# Design review: a nanobody against a bacterial PCP reductase family protein

The starting design is a 114-residue nanobody (VHH) that sits against a largely helical surface of a bacterial PCP reductase family protein, using all three CDRs and part of its framework. All structures and binding outcomes here are computed, not measured.

Target sequence, possibly a single domain of the protein: MELVRGTLVQQRDPEPAPADVRAAAPVWTAEASQRLERVPEFVRPMARQAIERYATEQGYREITVRVVDEARARYMP

Starting design: QVQLVETGGGLVQPGGSLRLSCTASGFISKYALLTWYRQAPGKQRELVAVIDAATGSTNYTDSVRGRFTISRDNTKNMVYLQMNSLKPEDTAVYYCNVGFGSSWGQGTQVTVSS

In silico complex, binder last:
Amino acid sequence: MELVRGTLVQQRDPEPAPADVRAAAPVWTAEASQRLERVPEFVRPMARQAIERYATEQGYREITVRVVDEARARYMP
Amino acid sequence: QVQLVETGGGLVQPGGSLRLSCTASGFISKYALLTWYRQAPGKQRELVAVIDAATGSTNYTDSVRGRFTISRDNTKNMVYLQMNSLKPEDTAVYYCNVGFGSSWGQGTQVTVSS
């Protein structure tokens, strides 16, 4: 690995590289967030956490409506 | 593919306790949320408790919070609902499920009556 001291201030381009190791929580689209409102309010934080865990394990960086539906299908075999 | 069988219901006096069991046959995902619902006569089925299979985190609807406890035995593919301080309003058929799903077993009848 190369250390680049002179350019650290401007170094933000490698963001898409090894996402599965360093990725923060996946980002939800507005439509996906609205799809989550179909579950009862008191369990939405739990459902959100479970869907985010699923997305992270699959390597998804963005949670779309399709990702939400995919995660839900795995919960109901 | 997953089949669910609820047991443990019965007739109990107000203030009494029951422990419901849910036996699942088949695979349950490590991402699964496991649930208990109930349906009282003439009412819609309502979600009462949830447990996250991966973390053990739980939540409950307000009407049962502090009285009901959902738990899971990962080694036996079982989910439980411990119901304490039962009230006549808890009378219902109780169902377990995986997630918030659409496939239901026969349920188990709980009747709380003087």

Numbering runs sequentially along each chain and follows no antibody scheme. In CDR1, binder K30 forms a salt bridge with target E57. Binder Y31 hydrogen-bonds to that glutamate and lies against target R53, Y54 and Y75, while binder L33 touches target A47. In CDR2, binder V50 rests on target V43 and M46, binder D52 pairs with target R53, and binder N59 hydrogen-bonds to the backbone of target F42. The framework's L47 and T61 also meet that phenylalanine, and F100 of CDR3 leans on target V39 and V43.

Each variant is made from, and compared with, the working design, meaning the best one so far.

## 1. N59F

N59F is predicted to be deleterious. The binder's asparagine lies against target F42 and hydrogen-bonds to its backbone, whereas the phenylalanine variant cannot be placed on the target with confidence. Losing a polar side chain able to make that bond is a plausible cause. The starting design remains the working design.

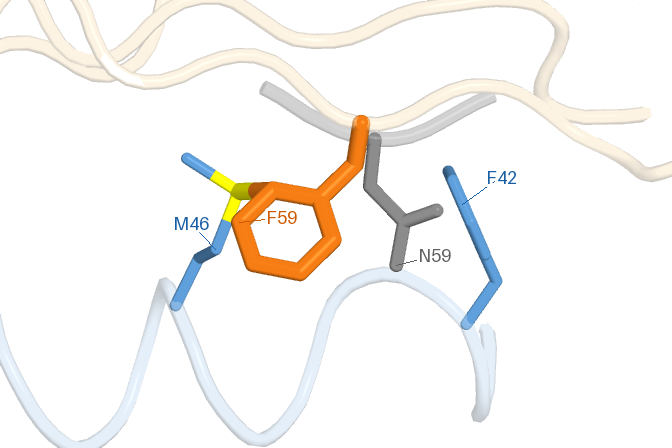
N59F beside target F42 and M46, with the old side chain in gray, the new one in orange and target residues in blue. The close-ups each come from a single predicted structure, whose polar contacts are dashed; the discussion ignores those that don't recur across predictions.

## 2. F100Q

With F100Q, the nanobody is more likely to bind, by the model. The phenylalanine rests on target V39 and V43, but the glutamine lies against target R72 and A73 and makes a main-chain hydrogen bond with target M76.

The pose shifts as well. Binder A32 gains packing and a backbone bond with target Y75, and binder Y31 reaches target R74, while binder L47 and V50 lose touch with target P40 and V43, respectively. The benefit may come from this closer engagement of the target's C-terminal stretch more than from the glutamine's amide. F100Q is carried forward.

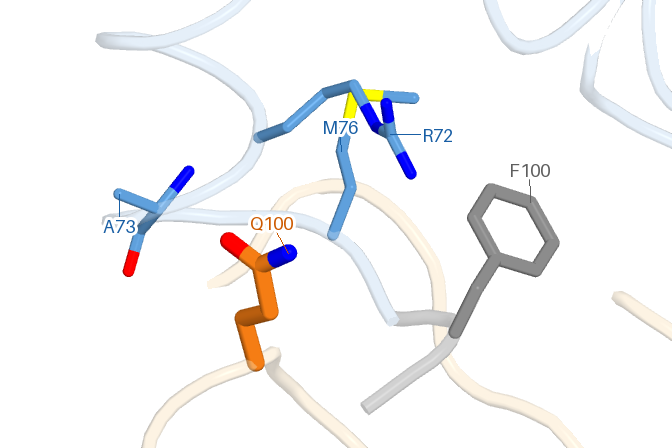
F100Q with target R72, A73 and M76, the old binder laid onto the new pose.

## 3. L33V

The model makes the L33V variant far less likely to bind. Binder L33 contacts target M46, A47 and M76, and valine keeps the methionines and a backbone bond to target Y75 but falls short of A47. Nearby, binder A32 loses its hold on target Y75 and binder Y31 trades target R74 for R53. Binder S29 meets target Y75 and binder K30 pairs with target E57, apparently without compensating. Leucine's reach may be what seats CDR1, and it stays.

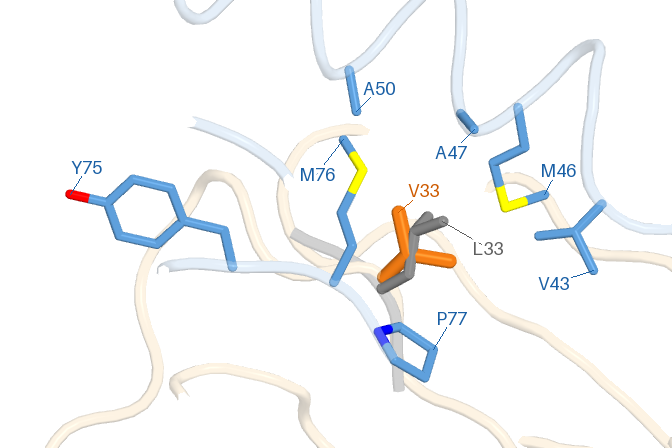
L33V among target M46, A47, Y75 and M76.

## 4. A54K

A54K is predicted to be beneficial. Alanine at this CDR2 position only grazes target R53, while lysine packs against it. Both side chains are positive, so the gain probably comes from the lysine's long hydrocarbon stem lying along the arginine, with binder D52 perhaps easing the repulsion. The working design becomes A54K+F100Q.

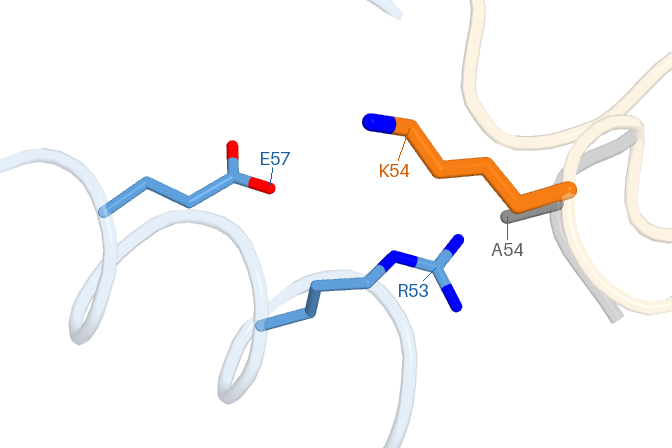
A54K next to target R53 and E57.

## 5. Y31E

Y31E leaves the design less likely to bind, by the model. Binder Y31 now packs on target Y75. Glutamate keeps that contact and adds a salt bridge and a backbone hydrogen bond with target R53, but it also approaches the negative target E57. Binder K54 ends up close to the like charge of target R53, binder A32 loses its backbone bond to target Y75, and binder L33 leaves target M46. These costs seem to outweigh the new ion pair, and tyrosine is retained.

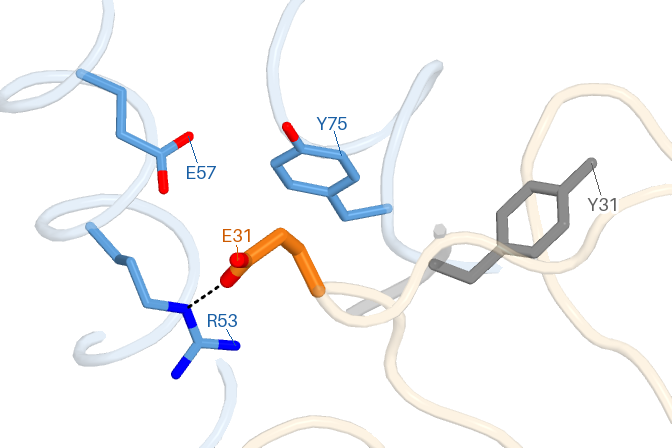
Y31E with target R53, E57 and Y75, the old binder laid onto the new pose.

## 6. V50I

The prediction for V50I is strongly deleterious. Binder V50 touches target M46, and isoleucine touches both that residue and target V43, so the contacts do not explain the drop. The space may be too closely fitted to valine to accept another carbon without strain. The substitution is dropped.

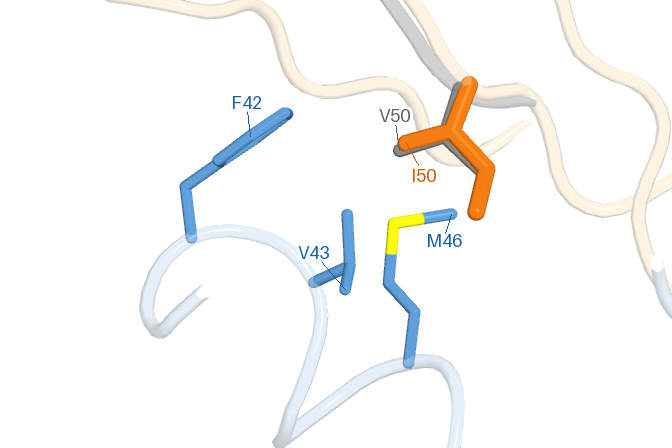
V50I facing target F42, V43 and M46.

## 7. L33W

By the model, binding is much less likely with L33W. Tryptophan keeps the leucine's contacts with target M46, A47, A50 and M76 and adds packing on target Y75, but loses the backbone bond to it. Binder A32 loses its own bond to that tyrosine, binder Y31 comes away from it, and binder T35 separates from target P77. The bulky ring probably wedges CDR1 away from the target's tail, so leucine stays.

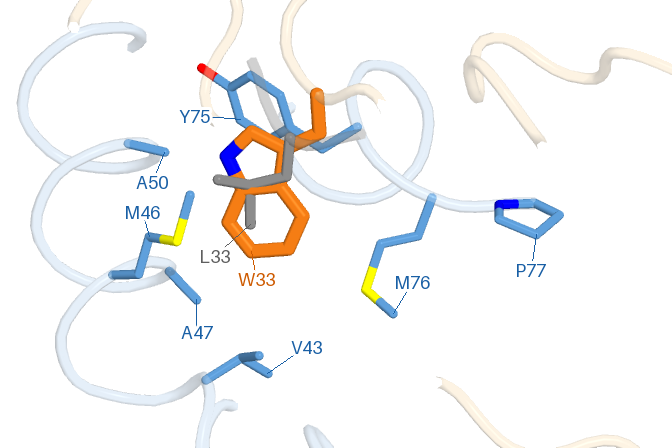
L33W among target M46, A47, A50, Y75, M76 and P77.

## 8. Y31V

Y31V is predicted to be deleterious. Valine packs on target Y75 just as the binder's tyrosine does, although the charge of binder K54 now sits close to target R53. A small branched side chain may cover the target's ring less well, but the contacts give no firm explanation. The working design is unchanged.

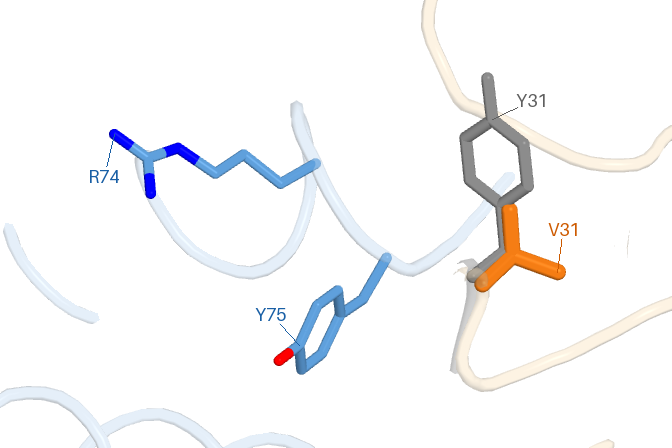
Y31V beside target R74 and Y75.

## 9. T55D

T55D is predicted to be neutral. The binder's threonine has only marginal contact with target R53. Aspartate hydrogen-bonds to target Q49, and binder V50 picks up target V43. A polar bond at the rim of an interface often does little more than replace one to water, which may be the case here. T55D is not adopted.

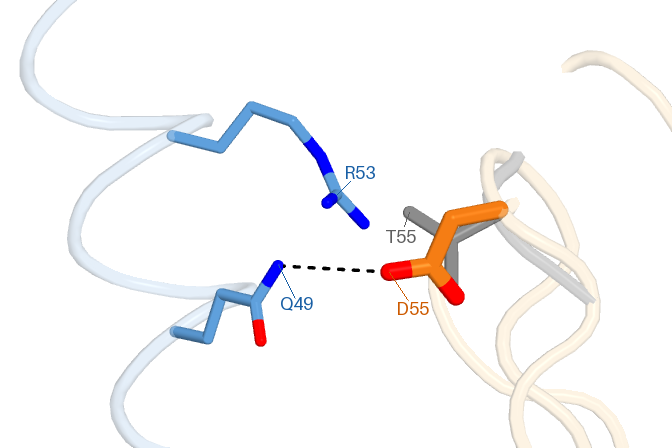
T55D near target Q49 and R53.

## 10. L33T

The L33T variant is far less likely to bind, by the model. It has no reliable pose to compare with the leucine's packing on target M46, A47, A50 and M76. Threonine is short and branched like valine, and it brings a hydroxyl to a nonpolar patch. Taken with the valine and tryptophan results, this suggests that the site needs leucine's shape as well as its hydrophobicity. Binder L33 is kept.

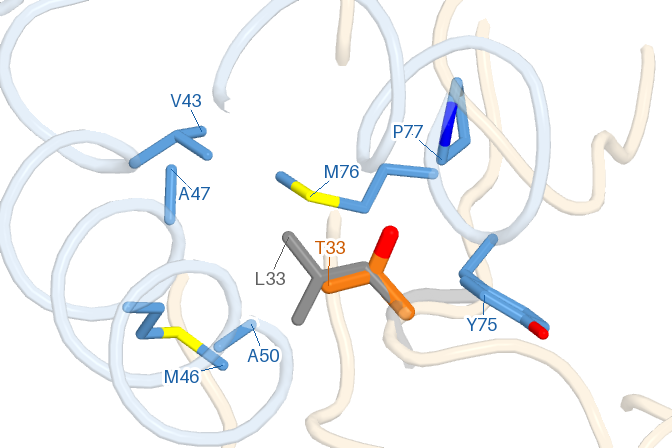
L33T laid onto the earlier design's pose, with target M46, A47, A50 and M76.

## 11. N97Y

In CDR3, N97Y comes out as deleterious in the prediction. Asparagine and tyrosine both rest on target P77, the last residue of the chain, so the larger ring finds no new partner. The positive charge of binder K54 also comes near target R53, though that alone is an uncertain explanation. The asparagine remains.

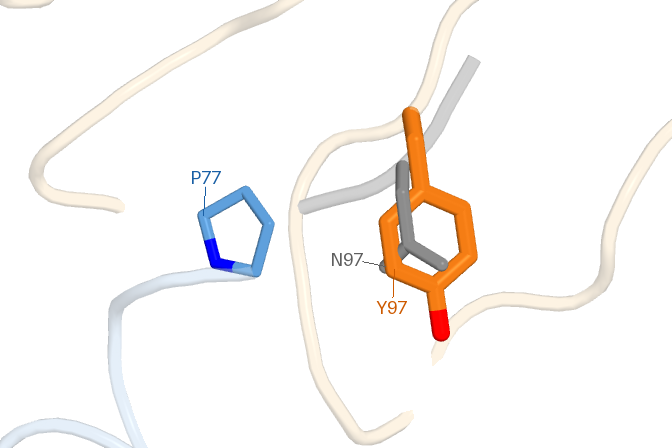
N97Y against target P77.

## 12. V50N

V50N is predicted to be strongly deleterious. The binder's valine offers target M46 a nonpolar surface, and with asparagine the model finds no dependable placement. Burying an amide there is likely to be costly. Since isoleucine also fares badly, the position appears sensitive to both size and polarity, and valine stays.

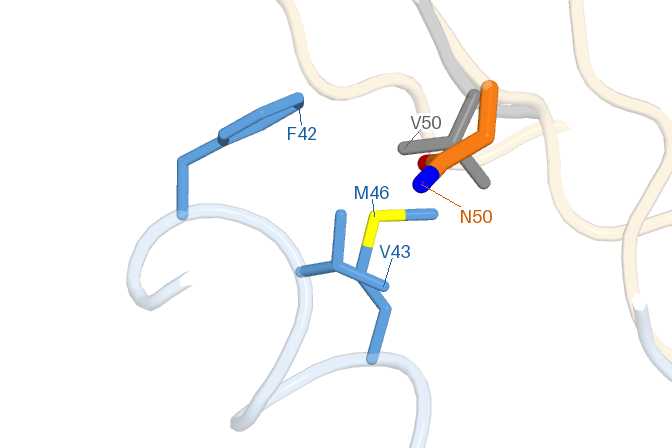
V50N laid onto the earlier design's pose, with target F42, V43 and M46.

## 13. N59I

N59I makes binding far less likely, by the model. Isoleucine still lies against target F42 and adds target M46, but gives up the asparagine's hydrogen bond to the F42 backbone. Neither hydrophobic replacement at binder position 59 can make that bond with its side chain, which suggests that it is worth more than extra nonpolar surface. The substitution is set aside.

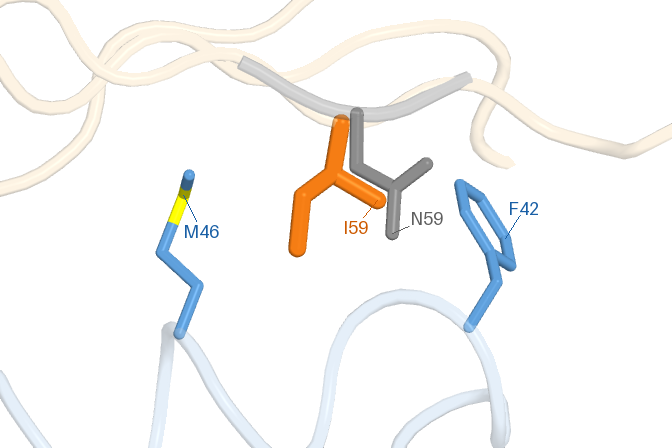
N59I beside target F42 and M46.

## 14. K54V

The predicted effect of K54V is deleterious. Valine and lysine both pack on target R53, so the contacts alone do not separate them. Lysine's advantage over both alanine and valine would fit a long, flexible chain following the arginine more closely than a short one can. Binder K54 is retained.

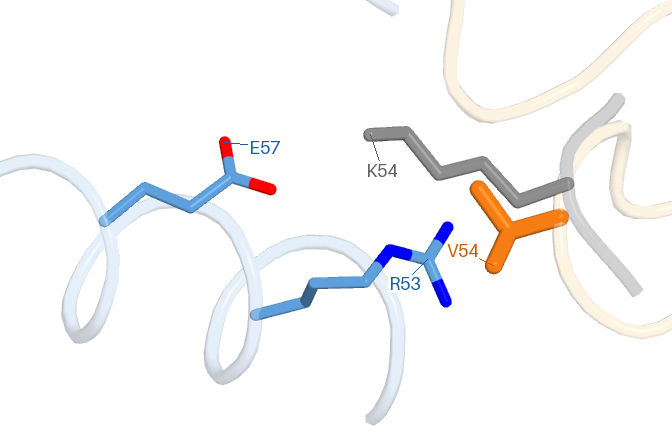
K54V next to target R53 and E57.

## 15. G99K

G99K yields a design that is more likely to bind, by the model. The binder's glycine hardly reaches target M76 and P77, whereas lysine runs along target A73, R74, Y75 and M76 and hydrogen-bonds to the A73 backbone. Its neighbours gain main-chain bonds, binder V98 with target M76 and binder Q100 with target R72, and binder V50 regains target V43.

The lysine seems to fill unused space and to settle CDR3 against the target's tail, perhaps helped by the removal of a flexible glycine. It makes no salt bridge. The working design becomes A54K+G99K+F100Q.

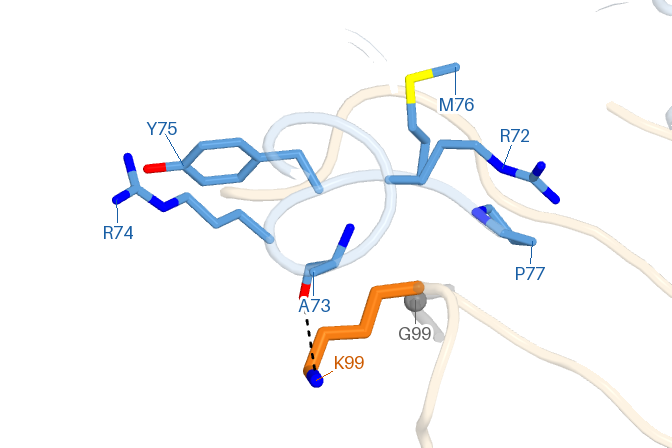
G99K alongside target R72 through P77.

## 16. S57I

S57I is predicted to leave binding about the same. Serine and isoleucine at this CDR2 position each only brush target M46, so the added bulk builds no real packing. Binder L33 loses contact with target A47, at no evident cost. The serine is kept.

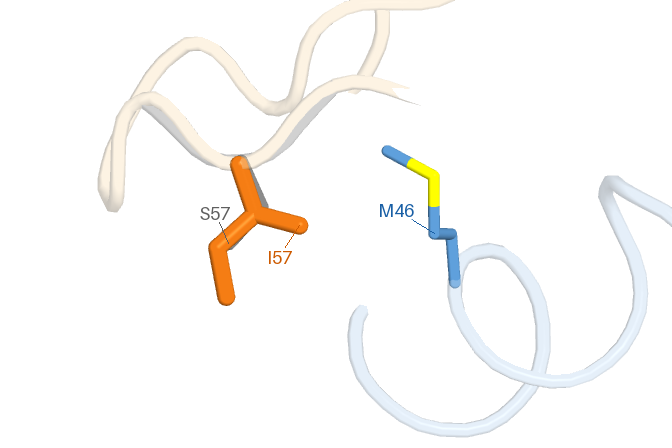
S57I near target M46.

## 17. Y31F

With Y31F, the model finds binding less likely. The binder's tyrosine packs on target Y75, while phenylalanine also meets target R53, Y54 and E57, much as the tyrosine does in the starting pose. The wider contact does not account for the decline. Glutamate, valine and phenylalanine all fall short, which hints that ring and hydroxyl together help position CDR1, although the hydroxyl shows no bond to the target in the working design. Tyrosine stays.

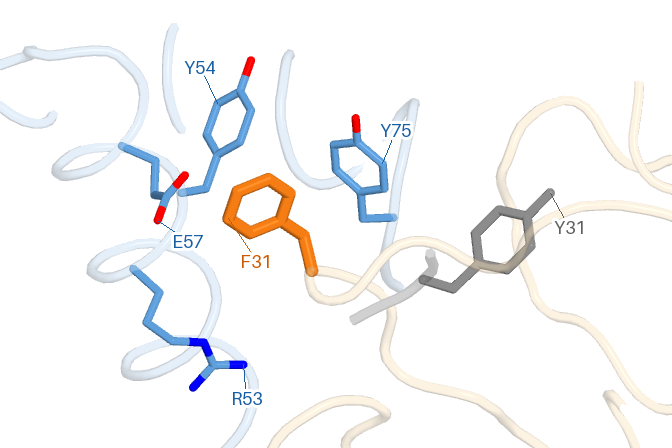
Y31F with target R53, Y54, E57 and Y75, the old binder laid onto the new pose.

## 18. S57A

The prediction for S57A is neutral. Alanine, like the binder's serine, sits at the very edge of contact with target M46. Neither removing the hydroxyl nor adding bulk has much effect, so this position probably contributes little. The working design is unchanged.

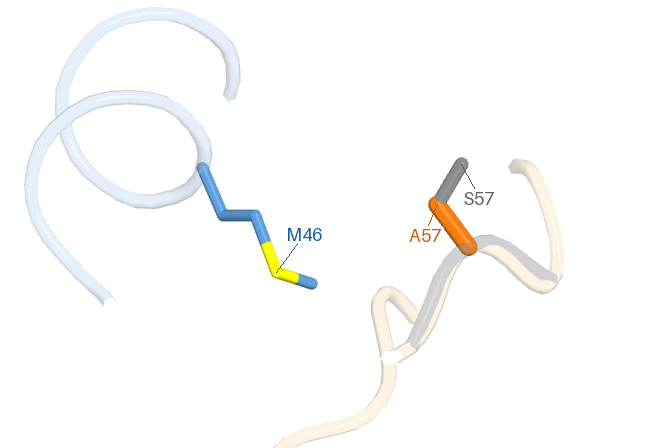
S57A near target M46.

## The final design

The best design overall is A54K+G99K+F100Q. By the model, it is far more likely to bind than the starting design, and its interface is predicted with confidence.

Final sequence: QVQLVETGGGLVQPGGSLRLSCTASGFISKYALLTWYRQAPGKQRELVAVIDAKTGSTNYTDSVRGRFTISRDNTKNMVYLQMNSLKPEDTAVYYCNVKQGSSWGQGTQVTVSS

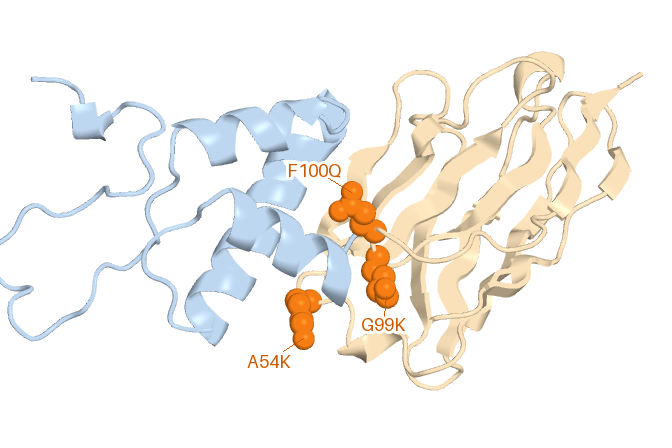
The final complex, with the target in pale blue, the binder in pale orange and the side chains of A54K+G99K+F100Q as orange spheres.

## What this target wants from a binder

The predictions favor a binder that holds the target's C-terminal stretch, R72 to P77, through backbone hydrogen bonds supported by packing. Binder A32, V98 and Q100 supply main-chain bonds, binder K99 lies along the stretch, and binder T35 and N97 meet the terminal proline. In CDR3, lysine is preferred to glycine at 99 and glutamine to phenylalanine at 100. In CDR1, tyrosine at 31 is the best partner tried for target Y75.

On the nonpolar patch around target F42, V43, M46 and A47, the predictions favor a precise fit: leucine at binder 33, valine at 50, and asparagine at 59 to bond with the target backbone. Framework L47 and T61 add packing here, though neither is varied. Target R53 is met by the negative charge of binder D52, also untested, and by binder position 54, where the long lysine does best.

The changes to avoid, by the model, are resizing binder L33 or V50 or making them polar, replacing binder N59 with a hydrophobic residue, and putting a tyrosine ring at binder 97. Binder positions 55 and 57 tolerate the substitutions tried but offer no predicted gain. Extra contact alone is a poor guide on this target, since V50I, N59I and Y31F all touch more of it and are all predicted to be deleterious.